Researcher: The target is an amidohydrolase family protein from Streptomyces, possibly one domain of it: MTHDLVISRARVFDGHRALTGRYDVAVDGAEIAAVSAEPLRGRQQVDAAGGWVVPGLIDTHIHFYDVHAVTGPDSLRAFEENELPGRLGLFLEHGITTIKSVGDPTDAILDTRAGIAAGTLRGPRLLATGCGITGRDSHPAATVSATCAW

The starting design is a 74-residue minibinder: GLRSNIMLLPKGEFKPSDPSSLGKNVSSESREEILKTLKNNEKKILESDISEEEKKDVKKIFKNLIESKKKFLS

The two are predicted to dock like this:
Amino acid sequence: MTHDLVISRARVFDGHRALTGRYDVAVDGAEIAAVSAEPLRGRQQVDAAGGWVVPGLIDTHIHFYDVHAVTGPDSLRAFEENELPGRLGLFLEHGITTIKSVGDPTDAILDTRAGIAAGTLRGPRLLATGCGITGRDSHPAATVSATCAW
Amino acid sequence: GLRSNIMLLPKGEFKPSDPSSLGKNVSSESREEILKTLKNNEKKILESDISEEEKKDVKKIFKNLIESKKKFLS
């Protein structure tokens, strides 16, 4: 079996302890497919080179869209074309692999989440509440919802 | 299936791009949680059965990572 990406000969911390020895860590799409003491093959191979595979970081409270600059469909499209991919990439560069968006425009944030899950957009896993998705009652969130609705 | 919630920490320098476009979107509470997680993960690794050379490597890696996150989150 050939995976999308294999990180070779890594030390692994699984969130609780460092695993004894070195492992190949395989990633297929957005999923960890295997953690093996035996060599794995990947279309892309990265030598850990004495490095460590650890759990990614989680940012639990972000306002992902710039609600002061995104005021309608044209500015939304401009943000998504010019800023969004770079901003998503910066989270990954900094080891933040999951973000929780609060109060962002519902349709836009759900489309972004779907793009990341489908692999058409590179970024951290996105936990999104959108405008009122969780059923939380918040006047600041309601204000953002009105902005999202345009 | 398992979700890809991992990062690779290289033995060498950790020098990500300047996060200034993101810094204002990260809360101080989230910053404290991230730093706490990093310090806790480092502690758990150092408490594991690893060599003294590996302990030195881990301390250096996490020192650099924590310093990077302080800049990112300030």

Where does it sit?

Modeller: Binder residues 5 to 9 pair backbone to backbone with target W52, V54 and G56. The binder's helices and loops cover target F13, W52 and L57, plus the helix carrying L90, F91 and H94. All structures and binding effects here are computed estimates, untested by experiment.

Researcher: What do R3A, L9F and V58N do?

Modeller: Predicted affinity falls, so the start remains the working design. Binder A3 reaches target V27, and F9 keeps the leucine's contacts. Binder N58 puts a polar amide against target W52, possibly a poorer partner than valine, though the edits aren't separated.

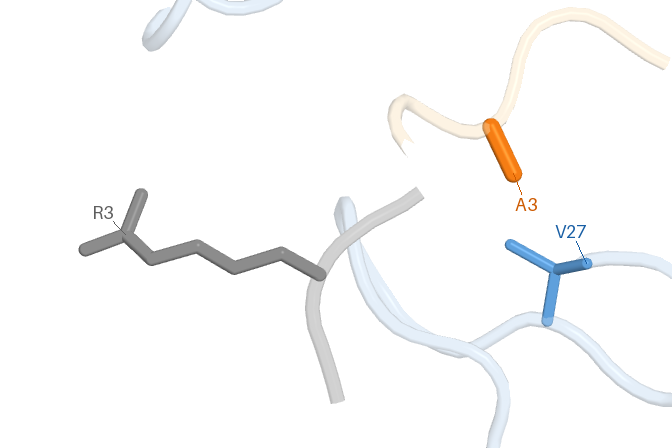
R3A near target V27, with the old binder laid onto the new pose, the old side chain gray, the new orange and target residues blue. These views use one predicted model apiece and draw its polar contacts as dashes; only those that persist from model to model count as bonds in the text.

Researcher: And M7S, S21A and N41Y?

Modeller: Predicted affinity rises, and this becomes the working design. In the binder's second helix, Y41 keeps target F13, extends to V54 and P55, and hydrogen-bonds to the P55 backbone. On the strand, binder S7 trades methionine's hydrophobic contacts for a hydrogen bond to the backbone of target G95. Binder A21 has no steady contact, so the other edits look likelier to matter.

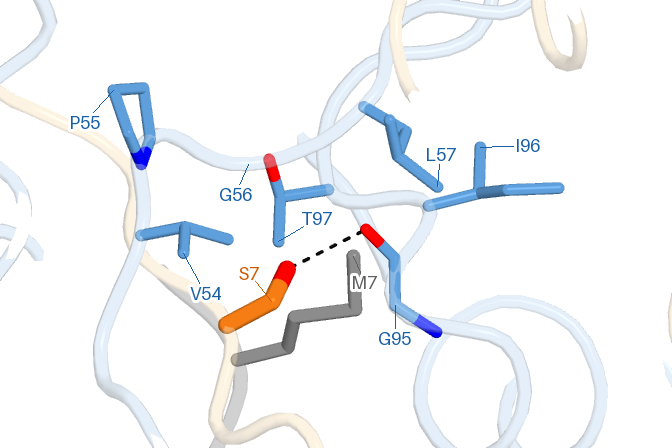
M7S beside target V54, L57 and G95.

Researcher: What about N5L, F14S and K44I?

Modeller: Predicted affinity falls sharply. Binder L5 keeps its backbone pairing and I44 still meets target F13, but S14 loses the ring's contacts with target E93 and H94. Binder S48 also lets go of target A18. Either loss could contribute.

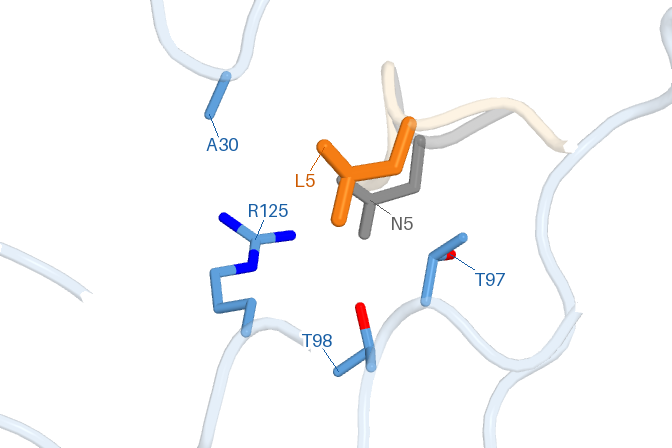
N5L near target A30 and T97.

Researcher: How does the variant with R3A, N25D and F72A fare?

Modeller: Predicted affinity is about level, and the edits aren't kept. Binder D25, in a loop, forms a salt bridge with target R87 and reaches H68 and F91, while A72 only grazes target H94. Gains and losses may cancel.

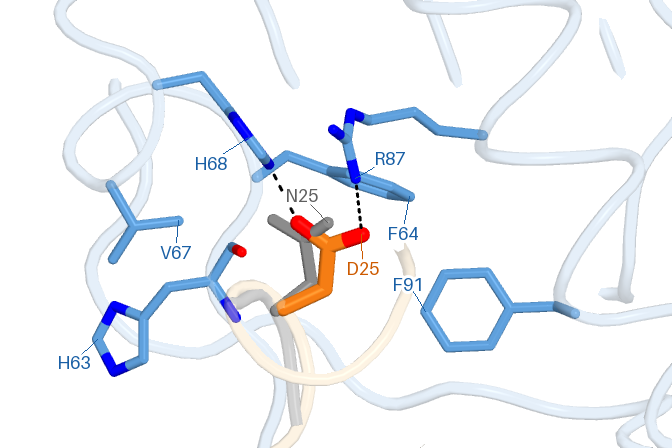
N25D among target H63, H68, R87 and F91.

Researcher: And S4Y, N25H and E33R?

Modeller: Here predicted affinity falls. Binder Y4 gains target I32, and R33 retains a hydrogen bond to target T60. Binder H25 still meets target R87 but loses the bonds to H63 and F64, which may loosen the loop.

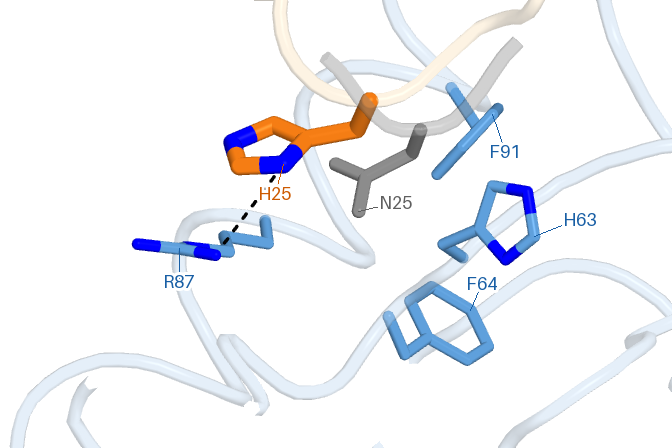
N25H beside target H63, F64 and R87.

Researcher: What follows from R3W, S17R and S48W?

Modeller: A large fall in predicted affinity. The binder can't be placed reliably, so its new contacts are unknown. The serines had hydrogen-bonded to target E93 and A18, and much larger side chains may not fit there.

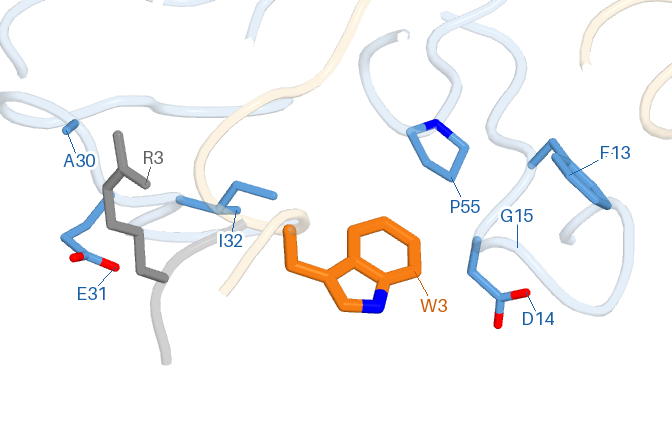
R3W near target A30, E31 and I32, with the variant laid onto the earlier design's pose.

Researcher: What about N25E with V26I?

Modeller: Predicted affinity falls. Binder E25 makes a salt bridge with target R87, and I26 adds target F91. However, asparagine's side-chain bonds to the target backbone at H63 and F64 disappear, and the new charge pair may not repay them.

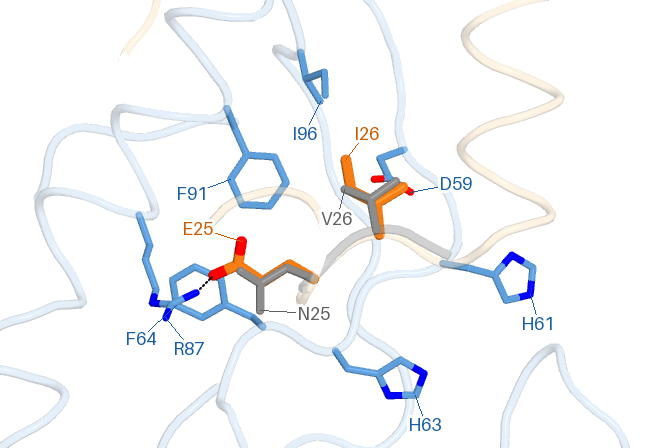
N25E and V26I among target D59, H63, R87 and F91.

Researcher: And L9W with V26R?

Modeller: This pair also lowers predicted affinity. Binder W9 finds no new partner for its bulk. Binder R26 forms a salt bridge with target D59, but F14 loses target E93 and H94, and binder N25 loses target F64, perhaps outweighing it.

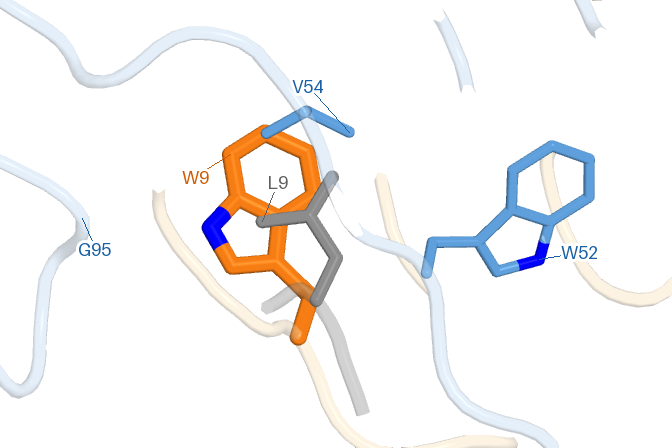
L9W beside target W52, V54 and G95.

Researcher: What happens with N25G and Y41E?

Modeller: Predicted affinity falls steeply, and no dependable binding arrangement emerges. Glycine removes the loop's hydrogen-bonding amide, while glutamate puts a charge where tyrosine covered target F13, V54 and P55. That nonpolar patch probably suits a carboxylate poorly.

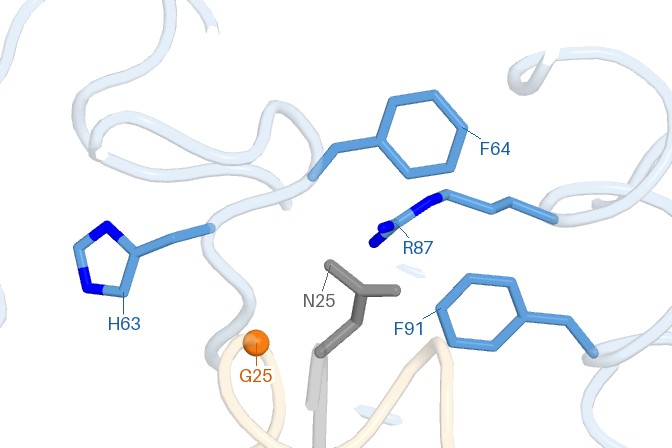
N25G with target H63, F64 and R87.

Researcher: How about I6L and S27V?

Modeller: There is a large fall in predicted affinity. Binder L6 still contacts target I32 and V53, and V27 gains a backbone bond to target H63. The binder shifts, losing some contact with target G51, F91 and H94, but the local contacts don't explain so large a drop.

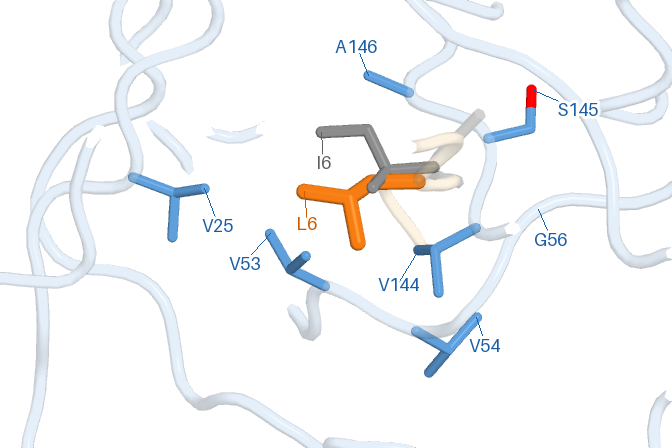
I6L near target V25 and V53.

Researcher: And L9M, Y41F and E54S?

Modeller: Predicted affinity falls a long way. Binder M9 keeps the leucine's contacts, but F41 lacks the hydroxyl that bonded to target P55 and also loses target V54. Binder S54 exchanges the salt bridge with target R11 for a hydrogen bond, and binder S7 loses target G95. These polar contacts may matter together.

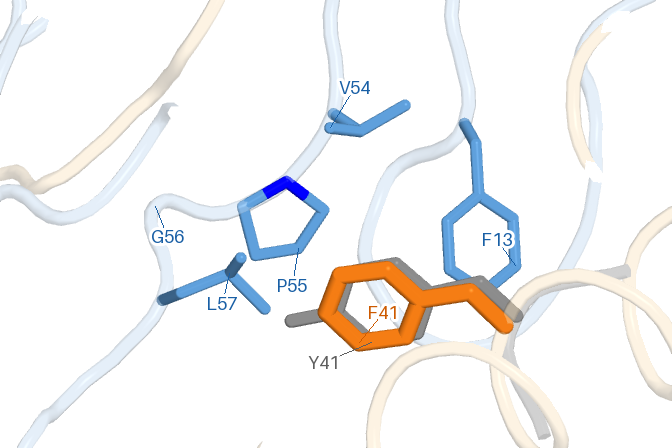
Y41F beside target F13, V54 and P55.

Researcher: What do S4D, N5A and N25G give?

Modeller: Lower predicted affinity. Binder D4 remains peripheral, and A5 preserves the backbone bond to target G56. Binder G25 loses the hydrogen bonds to target H63, F64 and R87, which seems the likeliest cost.

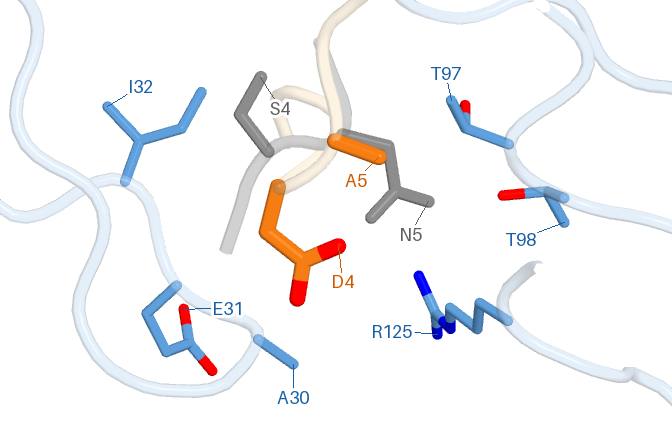
N5A and S4D near target A30, E31 and T97.

Researcher: What about N5H, I6N and I34Y?

Modeller: Predicted affinity falls greatly, and the binder's placement is uncertain. Binder I6 had rested against target I32 and V53, an unpromising setting for polar asparagine. Tyrosine at binder position 34 might also crowd target D59 and I96.

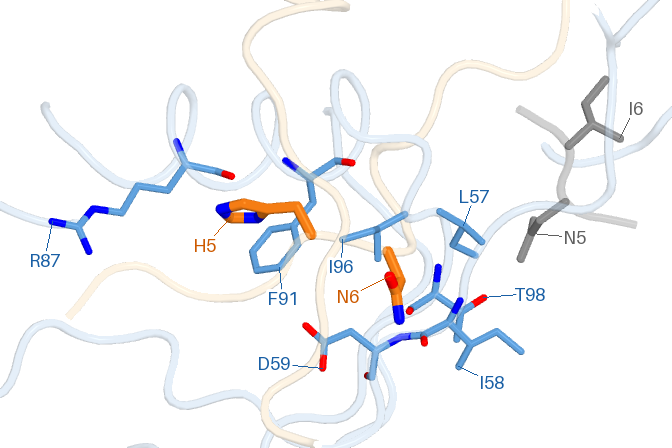
N5H and I6N with target L57, I58 and T98, the variant laid onto the earlier design's pose.

Researcher: And S27F with K69L?

Modeller: Predicted affinity rises, and both edits join the working design. Binder F27 makes a backbone bond to target H63 and lies against H63 and H139, while binder N25 gives up its own backbone pairing there. In the third helix, binder L69 keeps touching target H94 without lysine's hydrogen bonds. Either the rearranged loop or the leucine could be responsible.

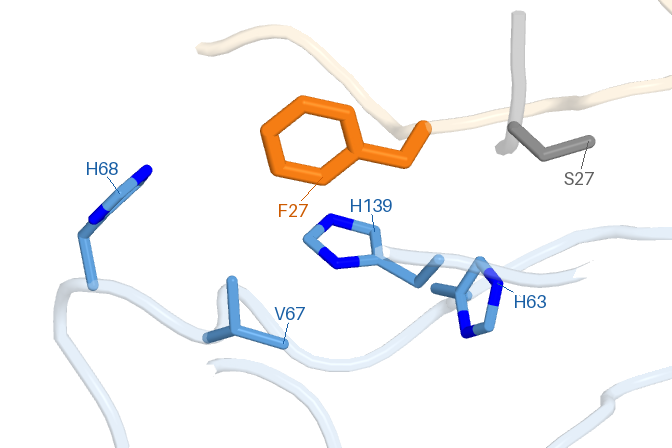
S27F near target H63 and H139, with the old binder laid onto the new pose.

Researcher: How do L2Y and S48L fare?

Modeller: Predicted affinity falls sharply. Binder position 2 has no steady contact before or after. Binder L48 still touches target A18 but cannot make serine's hydrogen bond to its backbone. The binder shifts and its F14 loses target E93 and H94, so the serine may help hold it in place.

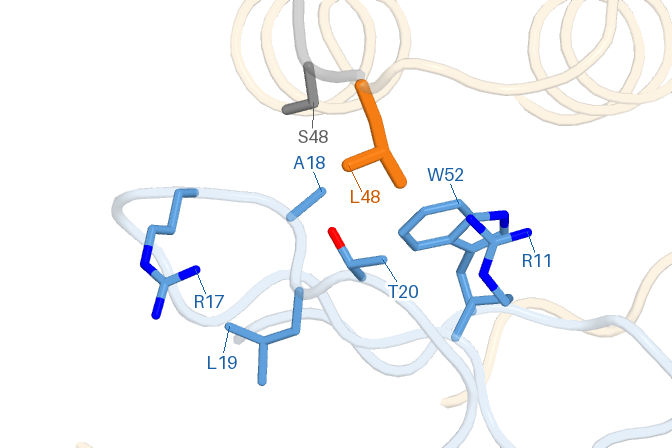
S48L beside target R17, A18 and W52.

Researcher: What about Y41E, E54P and L65V?

Modeller: The fall in predicted affinity is large, with no trustworthy placement. The binder loses its tyrosine ring, the charge that paired with target R11, and some reach toward target H94. Proline may also distort its third helix.

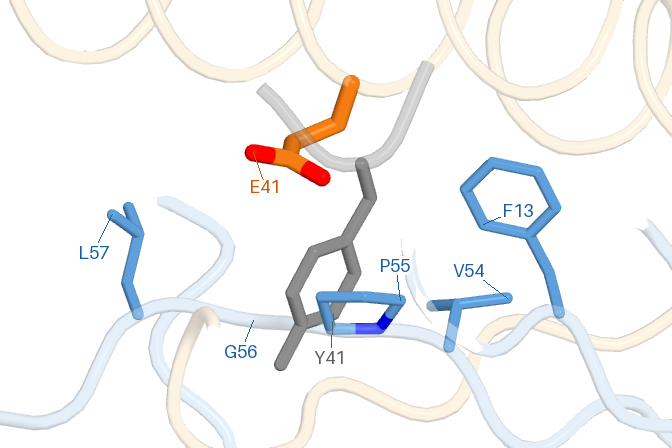
Y41E with target F13, V54, P55 and L57.

Researcher: And R3A, F27R and K60N?

Modeller: Predicted affinity rises, and the edits are kept. Binder R27 retains the backbone bond and side-chain contact with target H63 but loses H139. Binder A3 only brushes the target, and N60 has no steady contact. Elsewhere, binder S4 gains a hydrogen bond to target T97, and binder S68 meets target H94. The contacts don't single out a cause, and R3A also appeared in variants that brought no gain.

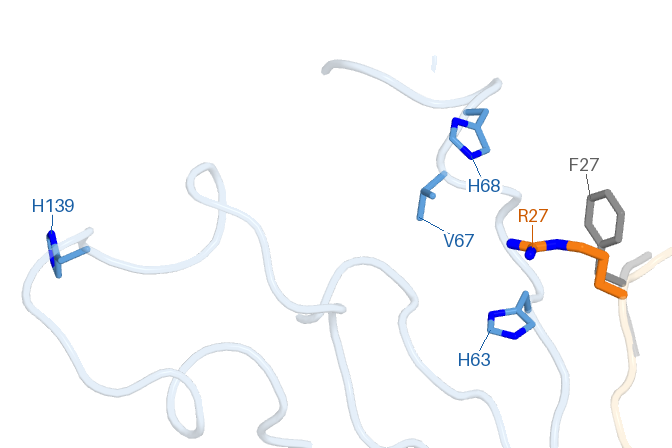
F27R near target H63, H68 and H139.

Researcher: Which design is best overall?

Modeller: That last one, with predicted affinity far above the start and a confidently modelled interface. It carries R3A, M7S, S21A, S27R, N41Y, K60N and K69L: GLASNISLLPKGEFKPSDPSALGKNVRSESREEILKTLKNYEKKILESDISEEEKKDVKNIFKNLIESLKKFLS

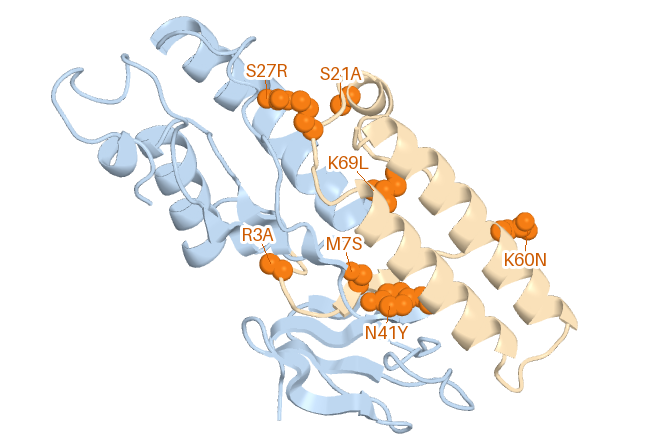
The final complex, with the target pale blue, the binder pale orange and side chains that differ from the start as orange spheres.

Researcher: So what does this target want from a binder?

Modeller: The edits came in groups, so individual preferences are inferences. The predictions favor a strand paired along target W52 to G56, with isoleucine at binder position 6, a small hydrogen-bond donor at 7 and leucine at 9. They favor tyrosine at 41, its ring covering target F13 and V54 and its hydroxyl reaching the P55 backbone. Nearby, they favor binder S48 bonding to target A18, acidic E54 facing target R11, and nonpolar V58 against target W52.

Around target H94, the preferred binder has aromatic F14 and nonpolar L69. Its position 27 pairs with the backbone of target H63 and carries a large side chain, arginine or phenylalanine; valine made the same bond in a much poorer variant. The predictions argue against charge at binder position 41, a polar residue at 6 and bulk at 48. No variant replacing binder N25 raised predicted affinity, even with a new salt bridge.